A phenylalanine on a helix of the archaeal ribonuclease VapC9 offers a partner both an aromatic ring to lean on and a backbone to hydrogen-bond with. Here that partner is a nanobody.

Target sequence: MKKILLDANFLLLPFESKLDLFGEIERIVGEPHSFFTTKSVKLELERFADLKNKKAVAAGCALSYLLPKIALIEDAGYADDSLFALAKKEKFIVCTNDAGLRSRLRAEKIPTIIMRNHKLALL

Starting nanobody: QVQLQESGGGLVQAGGSLRLSCAASGSTSNIVLEGWYRQAPGKQRELLASIWTNGNIKYADSVKDRFTISRDNAKNTVYLQINSLKPEDTAVYYCNSYTYSRSNPLTEYWGQGTQVTVSS

Here is the predicted structure of the unmutated complex.
Amino acid sequence: MKKILLDANFLLLPFESKLDLFGEIERIVGEPHSFFTTKSVKLELERFADLKNKKAVAAGCALSYLLPKIALIEDAGYADDSLFALAKKEKFIVCTNDAGLRSRLRAEKIPTIIMRNHKLALL
Amino acid sequence: QVQLQESGGGLVQAGGSLRLSCAASGSTSNIVLEGWYRQAPGKQRELLASIWTNGNIKYADSVKDRFTISRDNAKNTVYLQINSLKPEDTAVYYCNSYTYSRSNPLTEYWGQGTQVTVSS
């Protein structure tokens, strides 16, 4: 069972683009899997939803329509640090486009899903 | 697609009230968020209030004590009650909506606007 860990910006993608997030991850992973995120990512989405822009709309949609479909891991601290710590401790595939988090994950050889040119790729 | 039509604007004396209406037609079941904006001459368009299909409401701090947003789902209509009007509230008022479906990402729609003019 593969465990897929989603950052906040990845949870925005279905609402910002014509992307079937869960379907595309299923196609790329190609085996049984479960979706996860963290409480700190949820809090980050809640902060985005307080802004006065299109990102706030996407964050509100993610909170209302995506979060109920994925497992929520209790954590503390900043989202990126928590995502990295979880991925080191357990076998996660991490979904992120954040350059800093990607660099840390690569250094630890943790598999990562990114979005490039409107397509998802497993690294 | 969604079409939005505002109504209820006009000339009103300071201290008065108006209720603006935004009637939505077309693919209204895909609406996830509706809002009211205004734009005074020479100023940027500003968000006043928004309402999510789950009932969550947000107001701009500048208007939260005087303005009330509400929705009539049976009529596919969103209202903005604007009370204690001031000359500074003079602007074109726009309604806005966002739609989402599995086939289409967030898409933004605007009405044509309705003029509110507050005389002193």
């Amino acid at each position: 069972m593969k465990k897929i860990l989603l950052d906040a910006n990845f949870l925005l993608l279905p609402f910002e683009s014509k992307l079937d997030l869960f379907g595309e991850i299923e196609r790329i992973v190609g085996e049984p899997h479960s979706f996860f995120t963290t409480k700190s990512v949820k809090l980050e989405l809640e902060r985005f939803a307080d802004l006065k822009n299109k990102k706030a709309v996407a964050a509100g949609c993610a909170l209302s329509y995506l979060l109920p479909k994925i497992a929520l891991i209790e954590d503390a601290g900043y989202a990126d640090d928590s995502l990295f710590a979880l991925a080191k401790k357990e076998k996660f595939i991490v979904c992120t486009n954040d350059a800093g988090l990607r660099s840390r994950l690569r250094a630890e050889k943790i598999p990562t899903i990114i979005m490039r040119n409107h397509k998802l790729a497993l690294l | 697609q969604v079409q939005l039509q505002e109504s209820g604007g006009g000339l009103v004396q300071a201290g008065g009230s108006l209720r603006l209406s935004c009637a939505a037609s077309g693919s209204t079941s895909n609406i996830v968020l509706e809002g009211w904006y205004r734009q005074a001459p020479g100023k940027q368009r500003e968000l006043l209030a928004s309402i999510w299909t789950n009932g969550n409401i947000k107001y701009a701090d500048s208007v939260k004590d005087r303005f009330t947003i509400s929705r009539d789902n049976a009529k596919n209509t969103v209202y903005l009650q604007i009370n204690s009007l001031k000359p500074e509230d003079t602007a074109v008022y726009y309604c806005n909506s966002y739609t989402y479906s599995r086939s289409n990402p967030l898409t933004e729609y605007w009405g044509q606007g309705t003029q509110v003019t507050v005389s002193s």

All structures and binding effects described here are inferred by computation, not observed. Numbering is sequential along each chain and follows no antibody scheme. Each trial alters the working design, the best so far.

The first trial puts phenylalanine in place of Leu106, a CDR3 residue that touches target Phe15, Val57 and Ala58 and shares a backbone hydrogen bond with Phe15. Introduced into the working design, the mutation produces a predicted loss in binding. No reliable pose emerges, but the ring may be too bulky.

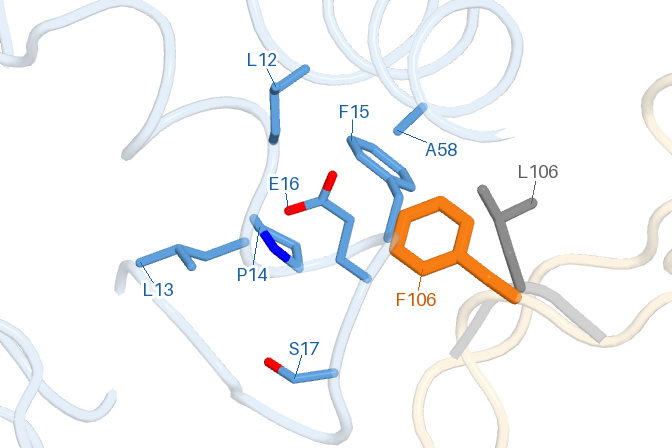
Phenylalanine (orange) in place of Leu106 (gray), overlaid on the earlier pose beside target Phe15 and Ala58 (blue). Throughout, dashed lines are the polar contacts of just the one model drawn; a bond that most other predictions lack is treated as absent in the text.

Next comes arginine in place of Tyr98, which rests on target Val57 from CDR3. Versus the working design, this variant is probably the weaker binder. Its placement is uncertain, though a charged group plausibly makes a poor neighbour for valine.

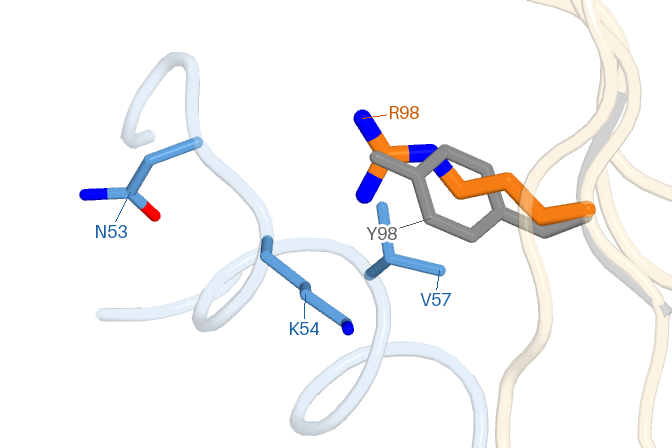
Arginine in place of Tyr98, overlaid near target Lys54 and Val57.

Isoleucine in place of Tyr98 alters the same contact. If we introduce it, we can expect looser binding. Again the pose is unresolved, but the two results suggest that hydrophobicity alone cannot replace tyrosine's reach and flat face.

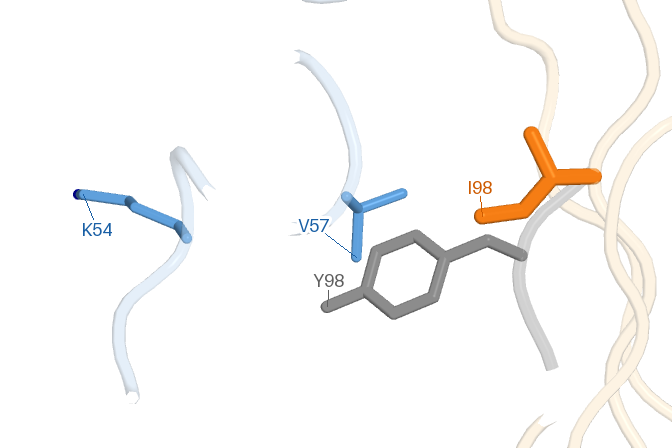
Isoleucine in place of Tyr98, near target Lys54 and Val57.

Tryptophan in place of Leu106 revisits the contact with target Phe15, Val57 and Ala58. Bearing this mutation, the nanobody is predicted to bind less strongly. It finds no dependable pose, and crowding is again a reasonable inference.

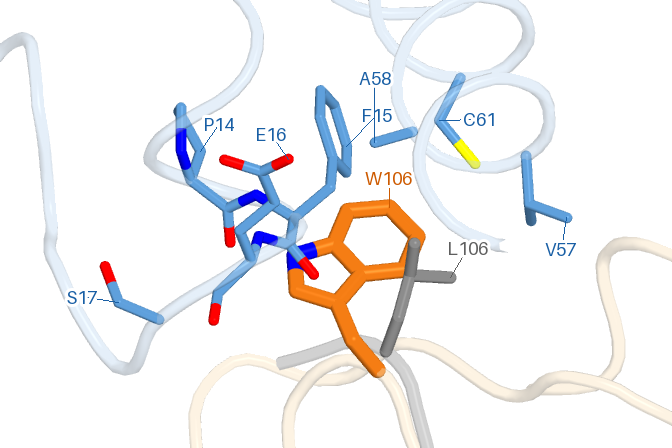
Tryptophan in place of Leu106, overlaid near target Phe15, Val57 and Ala58.

Proline in place of Ser103 changes a CDR3 residue that only grazes target Lys18. The mutation is likely beneficial for binding, and it joins the working design. The proline lies against target Lys18, Leu19 and Asp20, with a backbone hydrogen bond to Leu19. Its ring restricts the main chain, perhaps holding the loop in a shape suited to that bond.

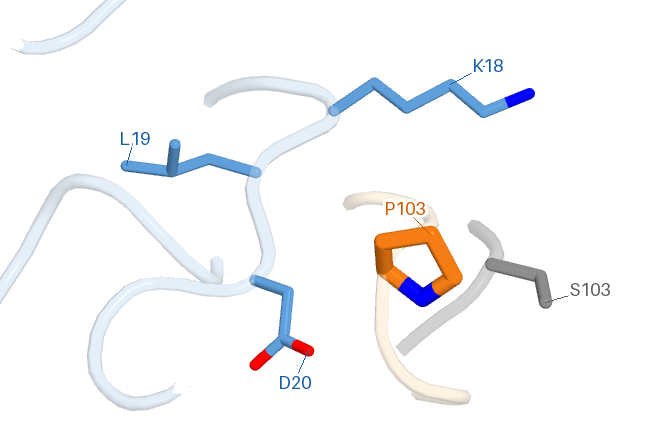
Proline in place of Ser103, with the earlier binder overlaid, beside target Lys18, Leu19 and Asp20.

Valine in place of Pro103 then probes those new contacts. It produces a computed loss in binding. Valine merely brushes target Lys18, and target Tyr65 loses a hydrogen bond from binder Thr53 while gaining contact with binder Tyr100. Proline's advantage thus seems to lie in backbone geometry.

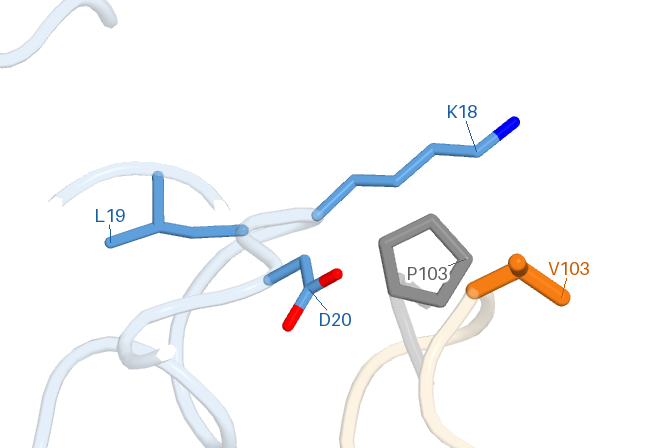
Valine in place of Pro103, near target Lys18, Leu19 and Asp20.

In CDR2, histidine in place of Trp52 replaces a ring that covers target Val57, Gly60 and Cys61. This variant is probably a far weaker binder than the working design. It cannot be placed with confidence, but a polar imidazole may suit that nonpolar stretch of helix poorly.

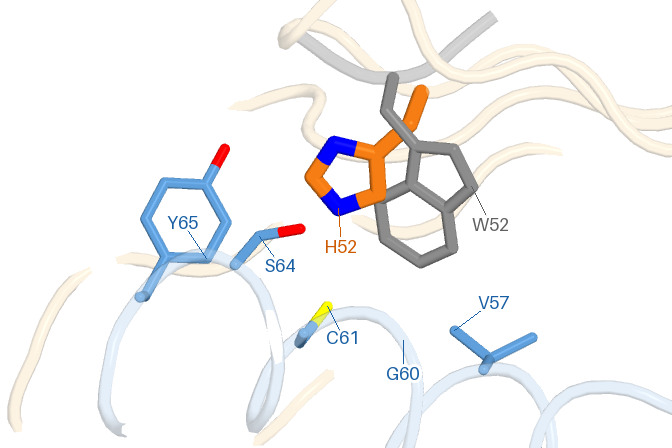
Histidine in place of Trp52, near target Val57, Gly60 and Cys61.

One trial combines tryptophan in place of Val32, methionine in place of Leu33, leucine in place of Pro103 and asparagine in place of Leu106. In CDR1, Val32 touches target Cys61 and Tyr65, and Leu33 touches target Val57. Pro103 and Leu106 make their backbone bonds, Leu106 now also to target Lys54. If we introduce all four, we can expect much looser binding. No trustworthy pose results, and the blame cannot be assigned to any one mutation.

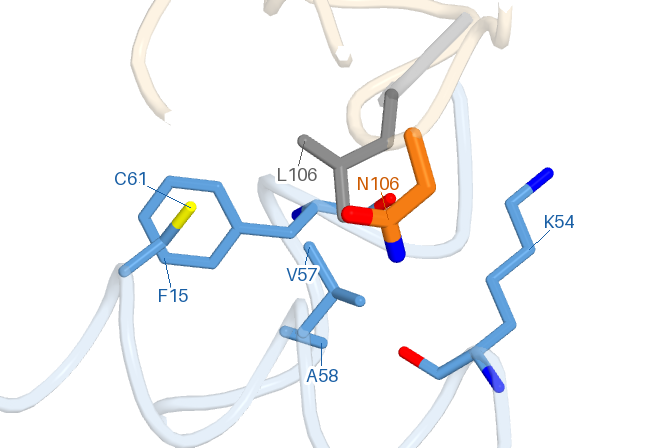
Asparagine in place of Leu106, overlaid near target Phe15, Lys54 and Val57.

Tyrosine in place of Leu106 is tried alone, again among target Phe15, Lys54, Val57 and Ala58. Bearing it, the nanobody is predicted to bind far less strongly. Its contacts are undetermined, but three aromatic replacements now point to a space that fits leucine better than a ring.

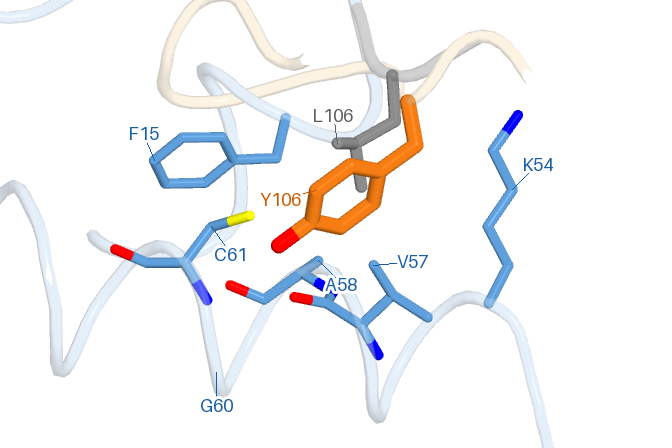
Tyrosine in place of Leu106, overlaid near target Phe15, Val57 and Ala58.

Tryptophan in place of Tyr100 enlarges a CDR3 ring that lies against target Pro14 and Phe15. The mutation is likely of great benefit to binding, and it is carried forward. The tryptophan hydrogen-bonds to the backbone of target Pro14 and touches both Phe15 and Tyr65. Binder Asn104 gains a hydrogen bond to target Lys18, while binder Thr53 loses its bond to Tyr65. The indole appears broad enough to bridge two aromatic residues while also supplying a hydrogen-bond donor.

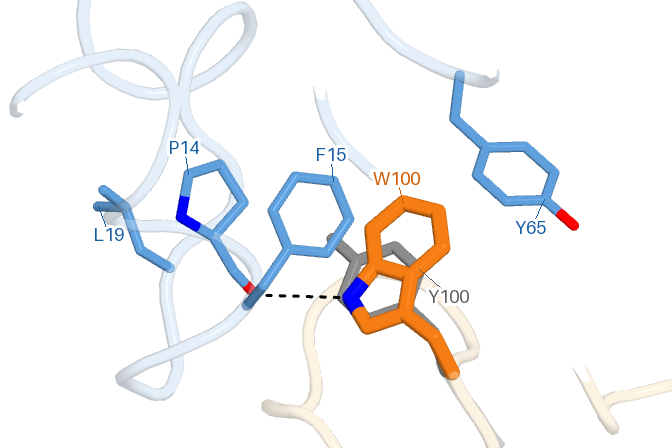
Tryptophan in place of Tyr100, among target Pro14, Phe15 and Tyr65.

The next variant has lysine in place of Tyr59, histidine in place of Tyr98, glutamate in place of Arg102 and histidine in place of Pro103. Tyr59, in CDR2, has no steady partner. Tyr98 touches target Val57, Arg102 forms a salt bridge with target Asp20, and Pro103 bonds to target Leu19. Together the mutations produce a large predicted loss in binding. Lys59 stays unengaged and His98 keeps its contact, but Glu102 sits near the like charge of target Asp20, and His103 only skims target Lys18. Binder Trp100, Asn104 and Pro105 each lose a contact, although Val32 and Thr53 gain hydrogen bonds to target Tyr65. Repulsion and a loosened CDR3 are plausible causes, neither isolated here.

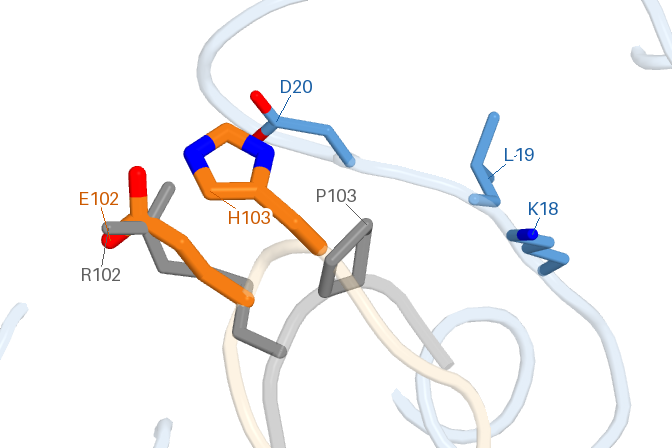
Histidine in place of Pro103 and glutamate in place of Arg102, near target Lys18, Leu19 and Asp20.

Another set puts asparagine in place of Thr53, threonine in place of Tyr59, aspartate in place of Asn104 and tyrosine in place of Pro105. Thr53 scarcely reaches target Tyr65, Tyr59 is unengaged, Asn104 bonds to target Lys18, and Pro105 lies along target Glu16, Ser17 and Lys18. Versus the working design, this is probably much the weaker binder. Without a settled pose, the contacts cannot explain why.

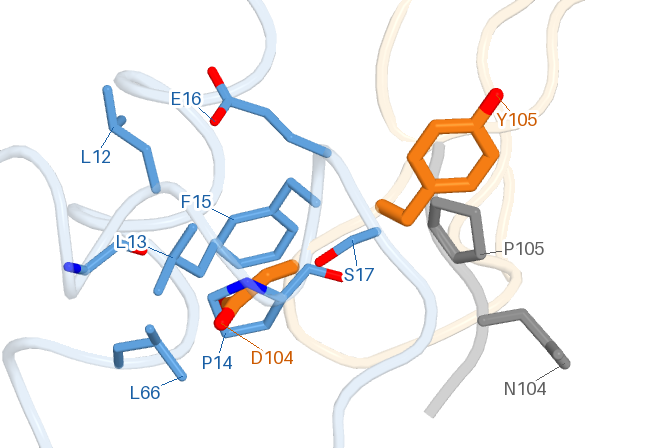
Tyrosine in place of Pro105 and aspartate in place of Asn104, overlaid near target Phe15, Glu16 and Ser17.

Histidine in place of Lys58 alters a CDR2 residue that forms a salt bridge with target Asp50 and a hydrogen bond to the backbone of Ala49. If we introduce it, we can expect about steady binding, and the working design keeps its lysine. The histidine makes no lasting contact, so the lysine's bonds may barely repay the cost of shedding water.

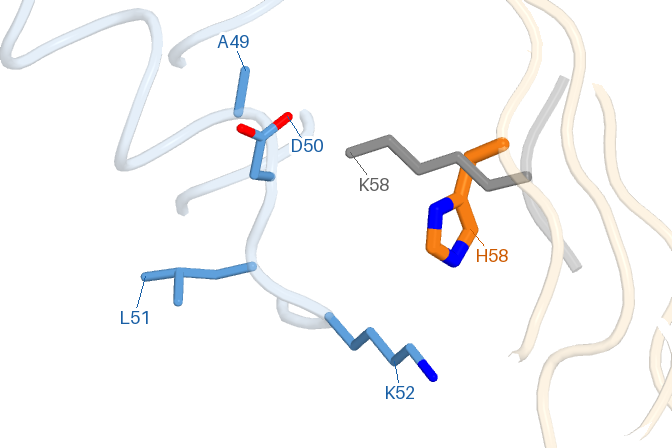
Histidine in place of Lys58, near target Ala49 and Asp50.

Isoleucine in place of Thr53 changes the CDR2 residue at the edge of target Tyr65. Bearing it, the nanobody binds with roughly unchanged predicted strength, and threonine stays. Isoleucine also just grazes the ring, which may explain the indifference.

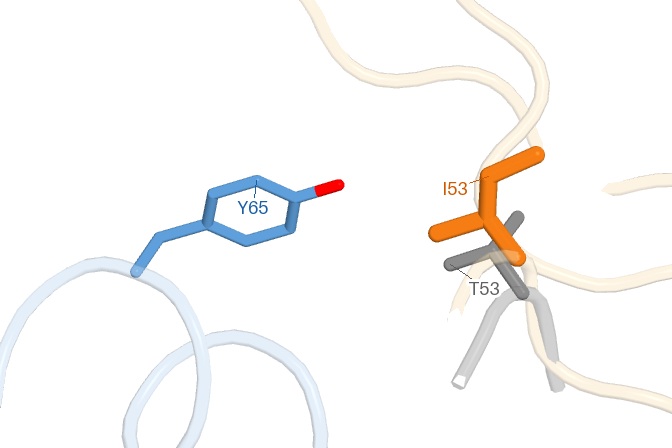
Isoleucine in place of Thr53, beside target Tyr65.

Isoleucine in place of Thr53 and histidine in place of Lys58 then return, alongside tyrosine in place of Leu33 and isoleucine in place of Trp52. Leu33 and Trp52 both touch target Val57, and Trp52 also meets Gly60. The combination is likely of great benefit to binding, and all four enter the working design. Tyr33 rests on target Val57, Ile52 on Ala56 and Val57, and Ile53 on Cys61 and Tyr65. His58 hydrogen-bonds to the target backbone at Ala49 and Asp50. Binder Asn56 gains bonds to those same two residues, and binder Asn54 reaches target Gly60. A smaller residue at position 52 may let CDR2 settle closer, engaging two side chains that do little alone, but no variant isolates that effect.

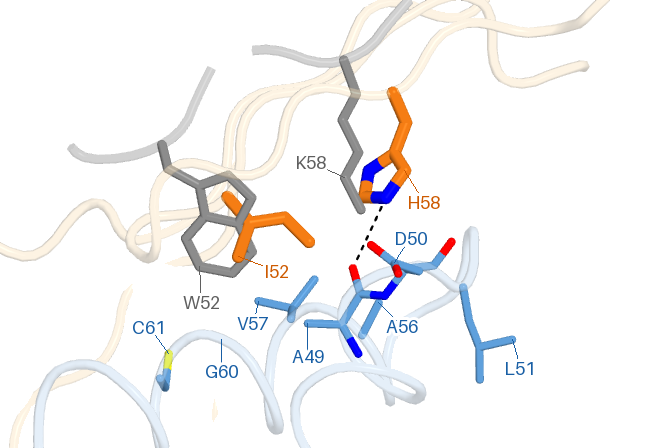
Isoleucine in place of Trp52 and histidine in place of Lys58, near target Ala49, Asp50, Ala56 and Val57.

Histidine in place of Tyr59 changes a residue whose backbone now bonds to target Lys52. It produces essentially no net change in computed binding and is not kept. That bond disappears, as does the packing of binder Arg102 against target Asp20, suggesting that neither contributes much.

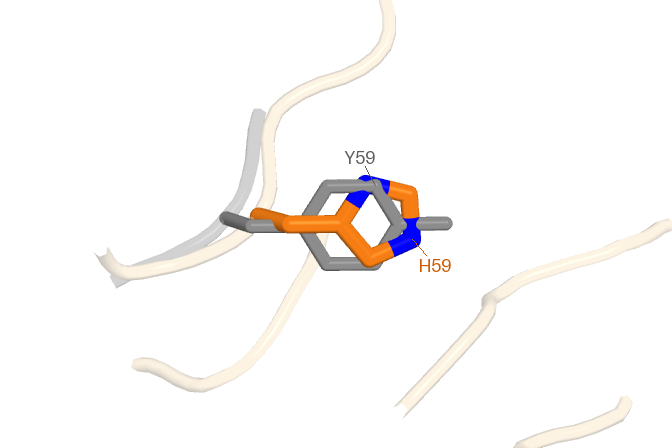
Histidine in place of Tyr59, with no target residue near enough to draw.

The best design overall, predicted to bind far better than the start, carries the new residues Tyr33, Ile52, Ile53, His58, Trp100 and Pro103: QVQLQESGGGLVQAGGSLRLSCAASGSTSNIVYEGWYRQAPGKQRELLASIIINGNIHYADSVKDRFTISRDNAKNTVYLQINSLKPEDTAVYYCNSYTWSRPNPLTEYWGQGTQVTVSS

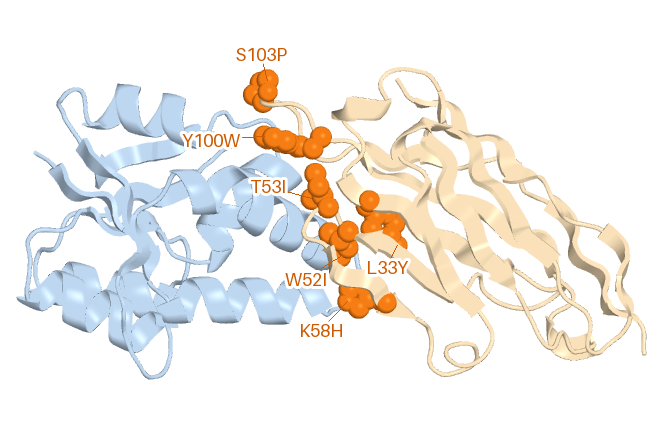
The final complex, with the target pale blue, the binder pale orange and the mutated side chains as orange spheres.

Against VapC9, the predictions favor a binder that holds target Phe15 with leucine at position 106 and tryptophan at 100, the latter also reaching target Tyr65. They favor proline at binder position 103 for backbone pairing with target Leu19, flanked by Arg102 and Asn104, which complement target Asp20 and Lys18. The target's helical surface from Ala56 to Tyr65 suits the binder's Tyr98 and, as a group, Tyr33, Ile52 and Ile53, with His58 bonding to the target backbone nearby. The predictions disfavor aromatic rings at binder position 106, arginine or isoleucine at 98, histidine at 52, valine at 103 and, less certainly, a negative charge facing target Asp20.